# Single substitutions in a nanobody against a plasmid stabilization system protein

The nanobody covered a helical surface on a plasmid stabilization system protein from Nitrosomonadales, where leucine and aromatic side chains lay among aspartates and glutamates. All three of its complementarity-determining regions (CDRs) met this surface, as did part of its framework.

Target sequence: MPVRFASSAEADLLDLWLVIAEDNLTAADTVLDSIYGTAMLIGTQPEMGRARPELAEGLRSFPTKTPYNIFYLPDSDGVIVIRVLRHARDIDAEFF

Starting nanobody sequence: EVQLVESGGGLVQTGDSLRLSCAASGSSFDIGSAAWFRQAPGKQRELVARVLSDGSTSYADFAKVRFTISRDTAKQTVYLQMSSLRPEDTAVYYCAVLISIRGYWGQGTQVTVSS

The predicted pose of the binder on its target:
């Protein structure tokens, strides 16, 4: 199933990549690759993420092997990633 | 493979303007979001400006008034228009882009502002 990235997720990905790249460009690329691989996995099994109705209707989250979690919604023919946020961050519905 | 080429740097005087360009080549993809950042000798790299695929922008505090980031999707090029340049703007300027969530980093272009 197609996996798309909303502008909000795109901003999250650029921001996290830039922060990591300040210290280690190879690590920054590795983190993006890990997040992308996890997003592709979500596309094959969209229901695998934890439902987060307290944040937004239909929203699911799934942890990556990095410090970041993926937040996504169903899309017409797949899933759309809405945010990619650090797992320790305080999260509320305003992020969605 | 995608390659980024920055250009437009050089030696200028305080108060001058420069426009930096970052062109993506070898790609049938559209540039998604993009950013410029800079690194002066002995300092950490710092974000200058970014633009997202929807056109929204944000800037570092030192850049908010004097610099403008823009993108020309037809040319697959990202620009940084710099005005009222100061000696503290002396740095190597790097562009970074996301294309389908992969990050690409340019080689940098030197900007030197003399007093």
């Amino acid at each position: 199933m197609p996996v798309r990235f909303a502008s909000s997720a795109e901003a999250d990905l650029l921001d996290l990549w830039l922060v990591i790249a300040e210290d280690n460009l190879t690590a920054a690329d590795t983190v993006l690759d890990s997040i992308y691989g996890t997003a592709m996995l979500i596309g094959t099994q969209p229901e695998m993420g934890r439902a987060r109705p307290e944040l937004a209707e239909g929203l699911r989250s799934f942890p990556t092997k990095t410090p970041y979690n993926i937040f996504y919604l169903p899309d017409s023919d797949g899933v759309i990633v809405i945010r990619v946020l650090r797992h320790a961050r305080d999260i509320d519905a305003e992020f969605f | 493979e995608v390659q980024l080429v920055e250009s437009g740097g050089g030696l200028v005087q305080t108060g001058d303007s420069l426009r930096l360009s970052c062109a993506a080549s070898g790609s049938s993809f559209d540039i998604g979001s993009a950013a410029w950042f800079r690194q002066a000798p002995g300092k950490q790299r710092e974000l200058v400006a970014r633009v997202l695929s929807d056109g929204s922008t944000s800037y570092a505090d030192f850049a908010k008034v004097r610099f403008t980031i823009s993108r020309d999707t037809a040319k697959q090029t990202v620009y940084l228009q710099m005005s009222s340049l100061r000696p503290e703007d002396t740095a190597v300027y790097y562009c970074a882009v996301l294309i389908s969530i992969r990050g690409y980093w340019g080689q940098g272009t030197q900007v030197t502002v003399s007093s």

All structures and changes in binding described here were predicted by computer, and none was measured experimentally. Each variant carried one substitution and was compared with its parent, the best design up to that point. Residues are numbered sequentially along each chain, not by an antibody scheme.

## R50V

Valine replaced the nanobody's R50, a CDR2 residue that lay against target L14 and formed a salt bridge with target D15. The variant underperformed in silico and was discarded. It could not be placed reliably on the target, perhaps because valine lacked both the reach and the charge of arginine.

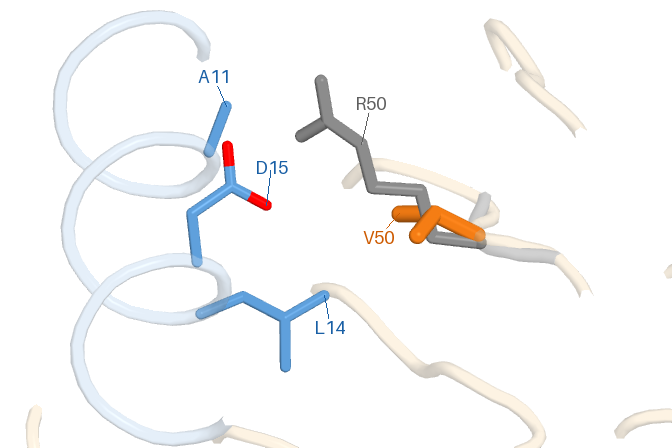
R50V laid onto the parent's pose, with the old side chain in gray, the new one in orange and target A11, L14 and D15 in blue. Only one of the repeated predictions is pictured each time, with dashes for its possible hydrogen bonds; the text follows the consensus of the predictions, so the two can differ.

## R50I

The same arginine, with its contacts to target L14 and D15, was next changed to isoleucine. Predicted affinity was lower, and R50 stayed. Again no dependable binding mode emerged, suggesting that a somewhat larger branched hydrocarbon was still no substitute for a long, polar side chain.

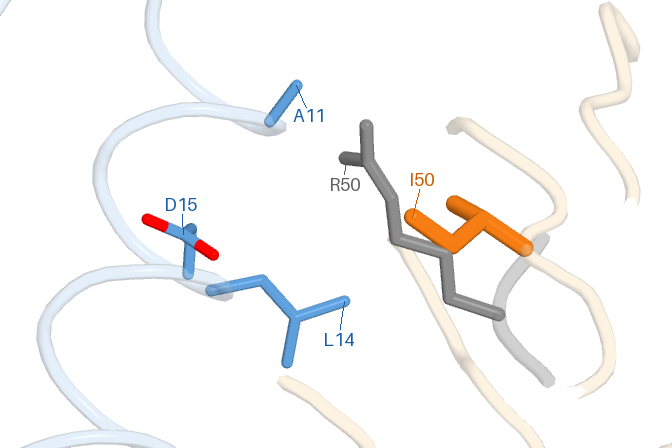
R50I with target A11, L14 and D15.

## G32L

In CDR1, G32 only grazed target E10 before it was replaced by leucine. The modelled interaction became weaker, so glycine was retained. The variant's position on the target was uncertain; leucine may have crowded the interface or restricted a backbone shape available to glycine.

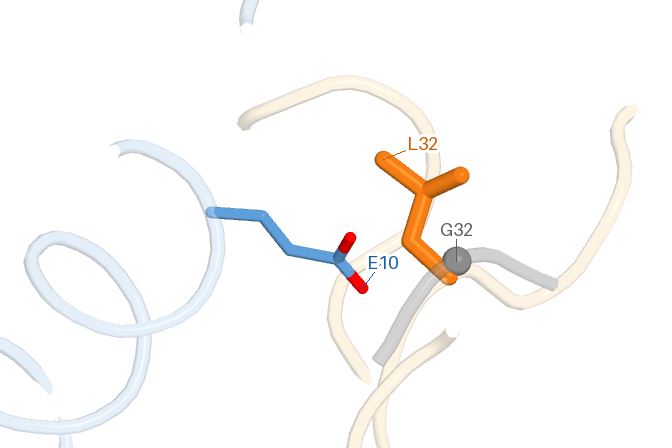
G32L beside target E10.

## I101P

Proline was substituted for I101 of CDR3, which rested against target F5, L13 and Y36. The change was predicted to be harmless but brought no gain, and it was not adopted. Proline kept only the Y36 contact, implying that the other two contributed little in this parent.

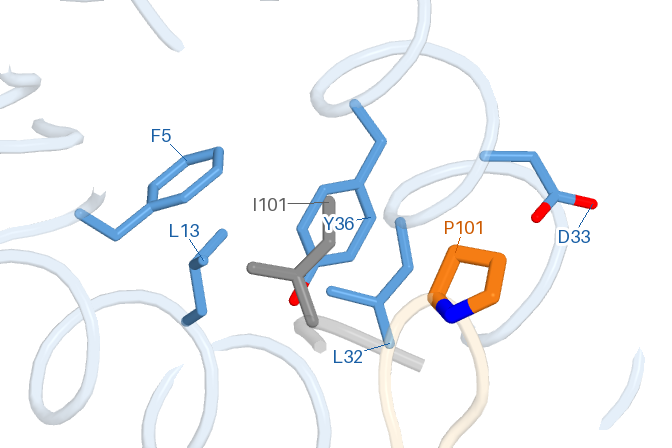
I101P with target F5, L13, L32, D33 and Y36.

## L98N

L98, a CDR3 residue nestled against target L13 and L14, became asparagine. This substitution was predicted to be harmful and was dropped. No reliable complex was obtained, but a polar amide was probably a poor partner for two leucines, which offer it no side-chain hydrogen bonds.

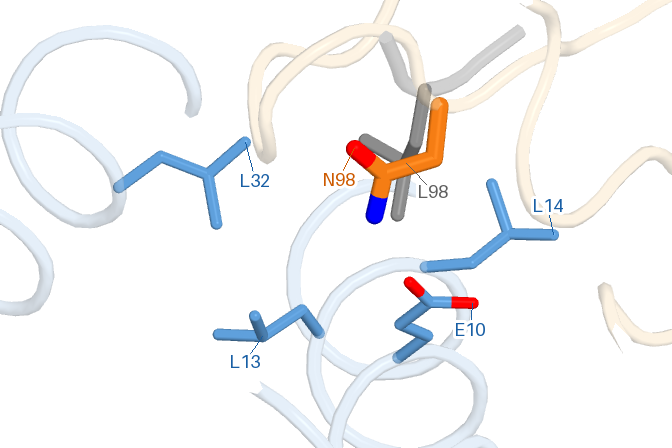
L98N with target E10, L13, L14 and L32.

## S100G

Glycine replaced S100, a CDR3 residue with no consistent target contact. The variant outperformed its parent in silico and became the new parent. G100 brushed target Y36, while L52 in CDR2 gained a contact with target E10. The added flexibility may have let the nanobody settle more favorably against the helices.

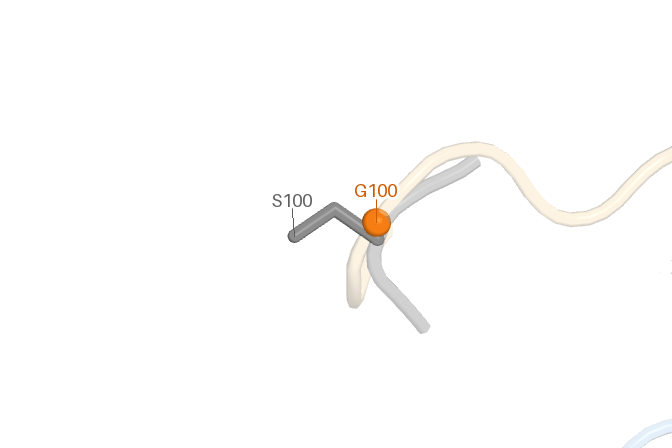
S100G, with the old binder laid onto the new pose and no target residue near enough to draw.

## S33H

S33 of CDR1, which sat against target E10, was changed to histidine. Predicted affinity was far lower, and the parent was kept. The variant had no well-defined placement, possibly because the ring could not fit the space that serine had occupied.

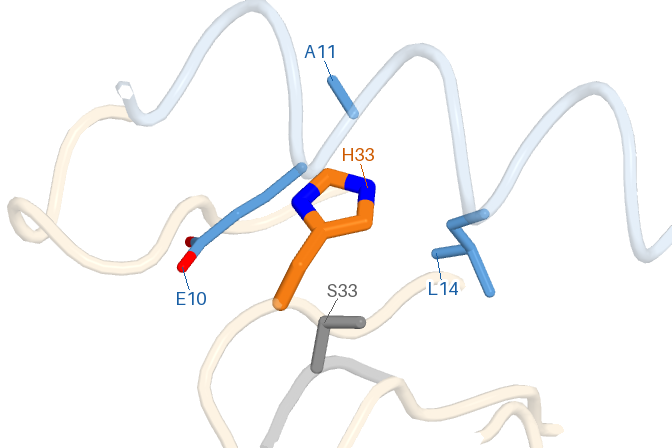
S33H with target E10, A11 and L14.

## R102F

Phenylalanine replaced R102 of CDR3, which touched target D29 and formed a salt bridge with target D33. The modelled interaction became much weaker, so arginine remained. Although the new contacts could not be established, the likely cost was exchanging a positive charge for a nonpolar ring beside two carboxylates.

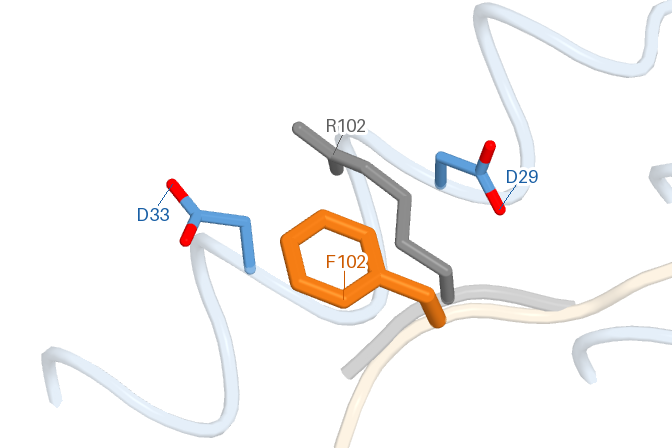
R102F with target D29 and D33.

## S33Y

The nanobody's S33, in contact with target E10, was next replaced by tyrosine. This variant underperformed by a wide margin in silico and was set aside. As with histidine, no trustworthy arrangement was found. Keeping a hydroxyl group apparently could not offset the added bulk.

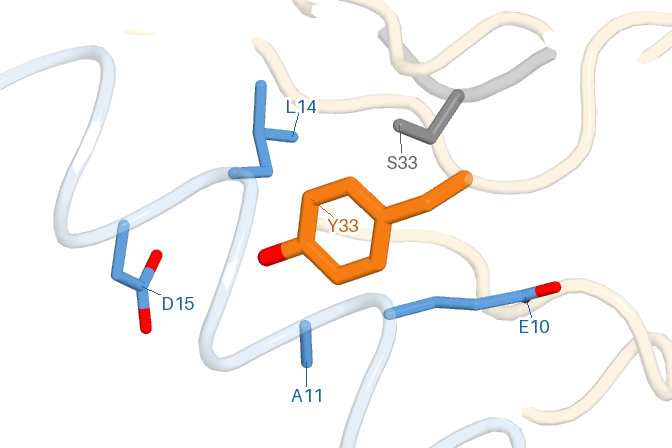
S33Y with target E10, A11, L14 and D15.

## L98D

Aspartate replaced the nanobody's L98, which in this parent lay against target L14 and W17. The substitution was predicted to be very harmful and was rejected. The complex could not be modelled with confidence, plausibly because burying a negative charge in a hydrophobic patch is costly, especially on an acidic surface.

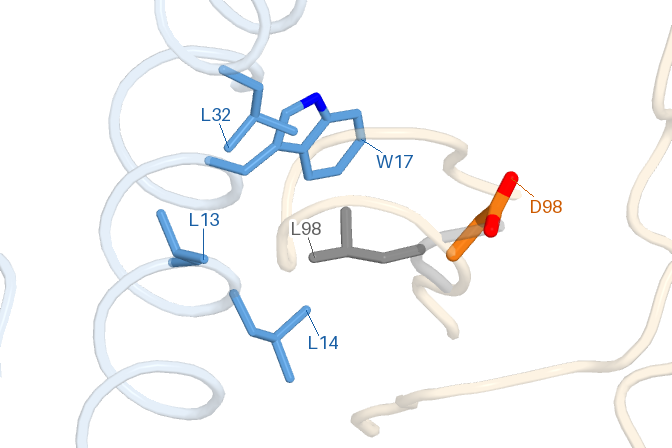
L98D laid onto the parent's pose, with target L13, L14, W17 and L32.

## S33G

Changing the nanobody's S33 to glycine removed the side chain that met target E10. Predicted affinity was lower, and serine was kept. G33 only skimmed target L14. In CDR2, L52 lost its contacts with target S7 and E10, and S53 lost its backbone hydrogen bond to E10. Together with the two ring substitutions, this suggested that serine was small enough to fit yet large enough to help seat the neighboring loop.

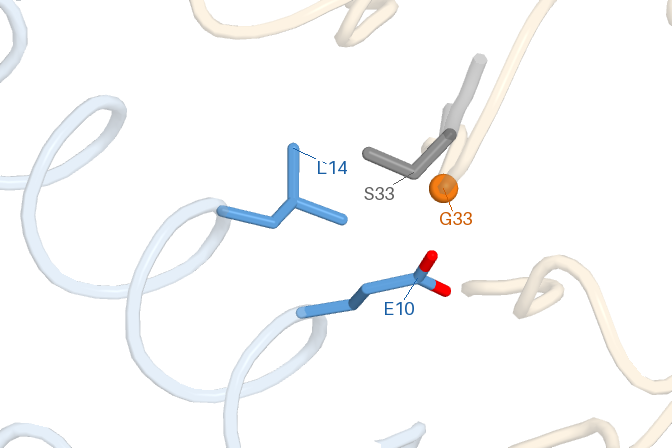
S33G with target E10 and L14.

## I101R

The nanobody's I101, which now contacted only target Y36, was changed to arginine. The modelled interaction grew stronger, and the substitution was carried forward with S100G. R101 also lay against Y36, so the contacts alone did not explain the gain. Its hydrocarbon stem may have preserved the packing while its charge complemented nearby acidic residues.

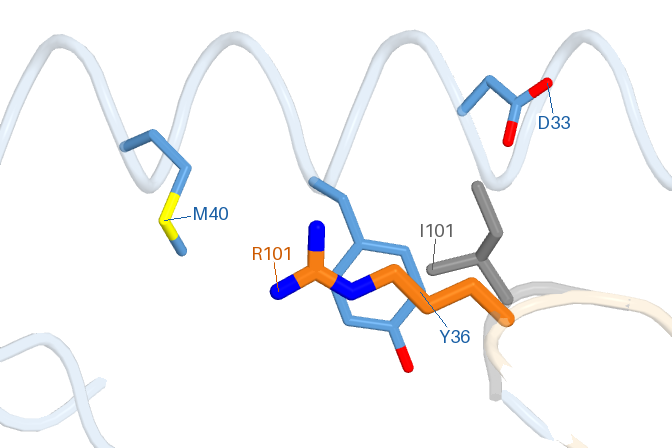
I101R with target D33, Y36 and M40.

## S28T

Threonine replaced S28, a CDR1 residue that made no stable contact with the target. Predicted affinity was essentially unchanged, and the parent stood. T28 made no stable contact either, so its extra methyl group probably had nothing to engage.

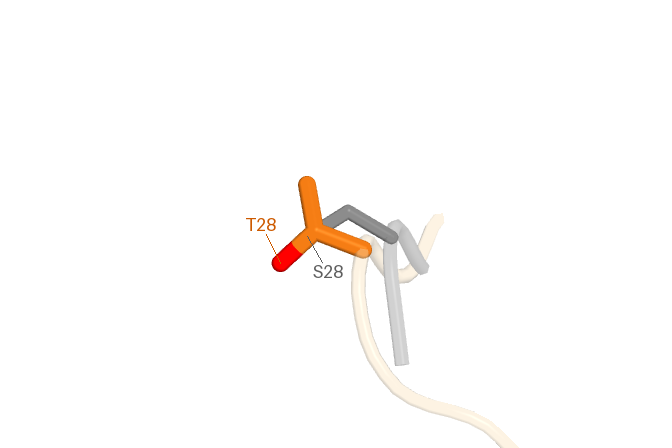
S28T, with no target residue close enough to show.

## F29D

The adjacent CDR1 residue, F29, likewise lacked a lasting target contact and was changed to aspartate. This substitution was predicted to be helpful and joined S100G and I101R in the parent. The new aspartate formed no lasting contact, leaving the improvement without a direct explanation. An effect on the shape of CDR1 was one possibility.

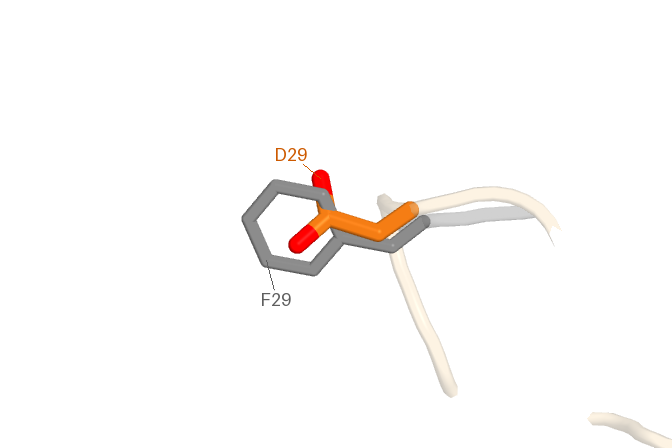
F29D, with no target residue within drawing distance.

## S58A

S58 in CDR2, which did not regularly touch the target, became alanine. The variant performed about as well as its parent in silico and was not retained. A58 also stayed out of the interface, but the salt bridge between nanobody R50 and target D15 disappeared. That bridge therefore seemed dispensable here, and its loss may not have been the whole reason for the R50V and R50I results.

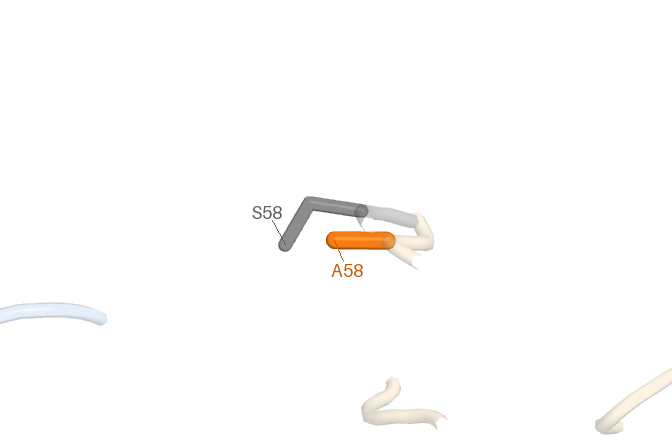
S58A, with no target residue near enough to appear.

## L98S

Serine replaced the nanobody's L98, by now in contact with target L14, W17 and L32. Predicted affinity fell sharply, and leucine was kept. S98 made only glancing contact with L14, and the nanobody shifted on the surface. Its R102 gained a salt bridge with target D33, but its S33 and L52 lost their packing against target E10, as did R50 against target L14. All three polar replacements thus pointed to leucine as a hydrophobic anchor for the wider interface.

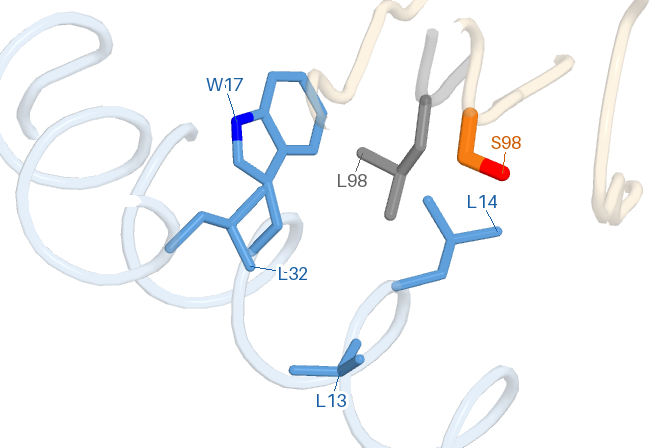
L98S with target L13, L14, W17 and L32.

## S28T in the parent carrying F29D

The nanobody's S28, still without a regular target contact, was again changed to threonine, this time beside an aspartate. The modelled interaction was about as strong as before, and the parent was unchanged. T28 gained no steady partner, suggesting that either small polar residue suited this position.

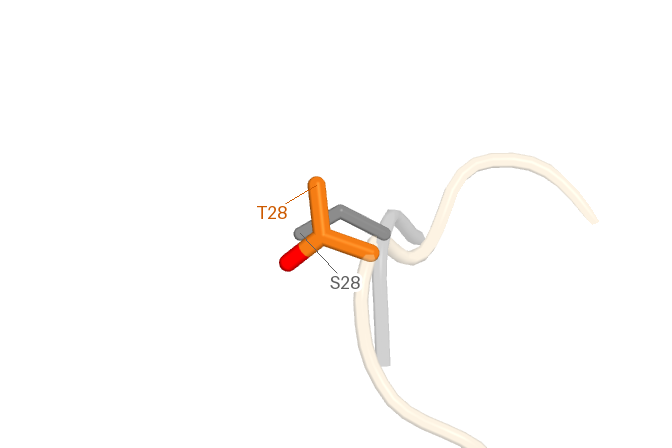
S28T in the later parent, with no target residue close enough to draw.

## R101P

Proline replaced the nanobody's R101, which in this parent both rested on target Y36 and formed a salt bridge with target D33. The variant greatly underperformed in silico and was discarded. P101 kept the Y36 contact but lost the bridge, and the neighboring R102 paired with D33 instead. Since proline had earlier matched isoleucine, the penalty probably reflected the loss of arginine's charge and reach, although a loop now containing G100 may also have tolerated proline less well.

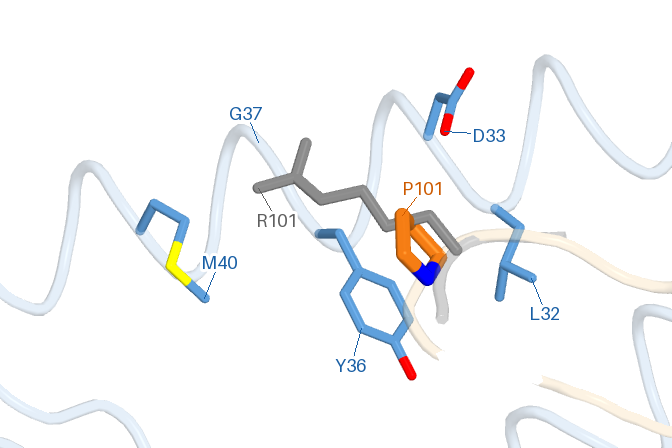
R101P with target L32, D33, Y36, G37 and M40.

## The design combining F29D, S100G and I101R

The best design overall carried F29D, S100G and I101R. It far outperformed the starting nanobody in silico, and its interface was predicted with confidence.

Final nanobody sequence: EVQLVESGGGLVQTGDSLRLSCAASGSSDDIGSAAWFRQAPGKQRELVARVLSDGSTSYADFAKVRFTISRDTAKQTVYLQMSSLRPEDTAVYYCAVLIGRRGYWGQGTQVTVSS

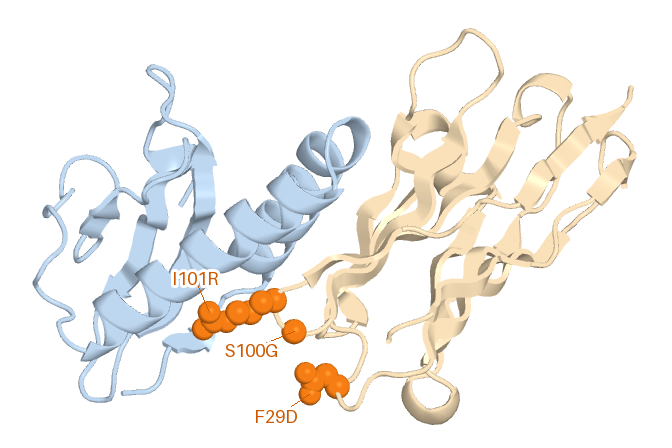
The final complex, with the target in pale blue, the nanobody in pale orange and the side chains that differ from the start as orange spheres.

The predictions favored a binder with a hydrophobic center and positive charges around it. At the center, nanobody L98 met target L14, W17 and L32. Framework residues extended this patch, with F37 against target L18 and W105 against target W17, A21 and E22, although neither was varied. Around it, the nanobody's R45, R50, R101 and R102 formed salt bridges with target E22, D15, D33 and D29, respectively. R45 was untested, but arginine was preferred to every alternative tried at the other three positions.

Near target E10, the models favored serine at nanobody position 33, alongside packing from L52 and hydrogen bonds from S53. They also preferred glycine at nanobody positions 32 and 100 and, for reasons the contacts did not reveal, aspartate at position 29. On this computed evidence, a binder for this surface should avoid polar or charged residues at 98, nonpolar replacements for the interface arginines, a bulky side chain at 32, and either rings or glycine at 33.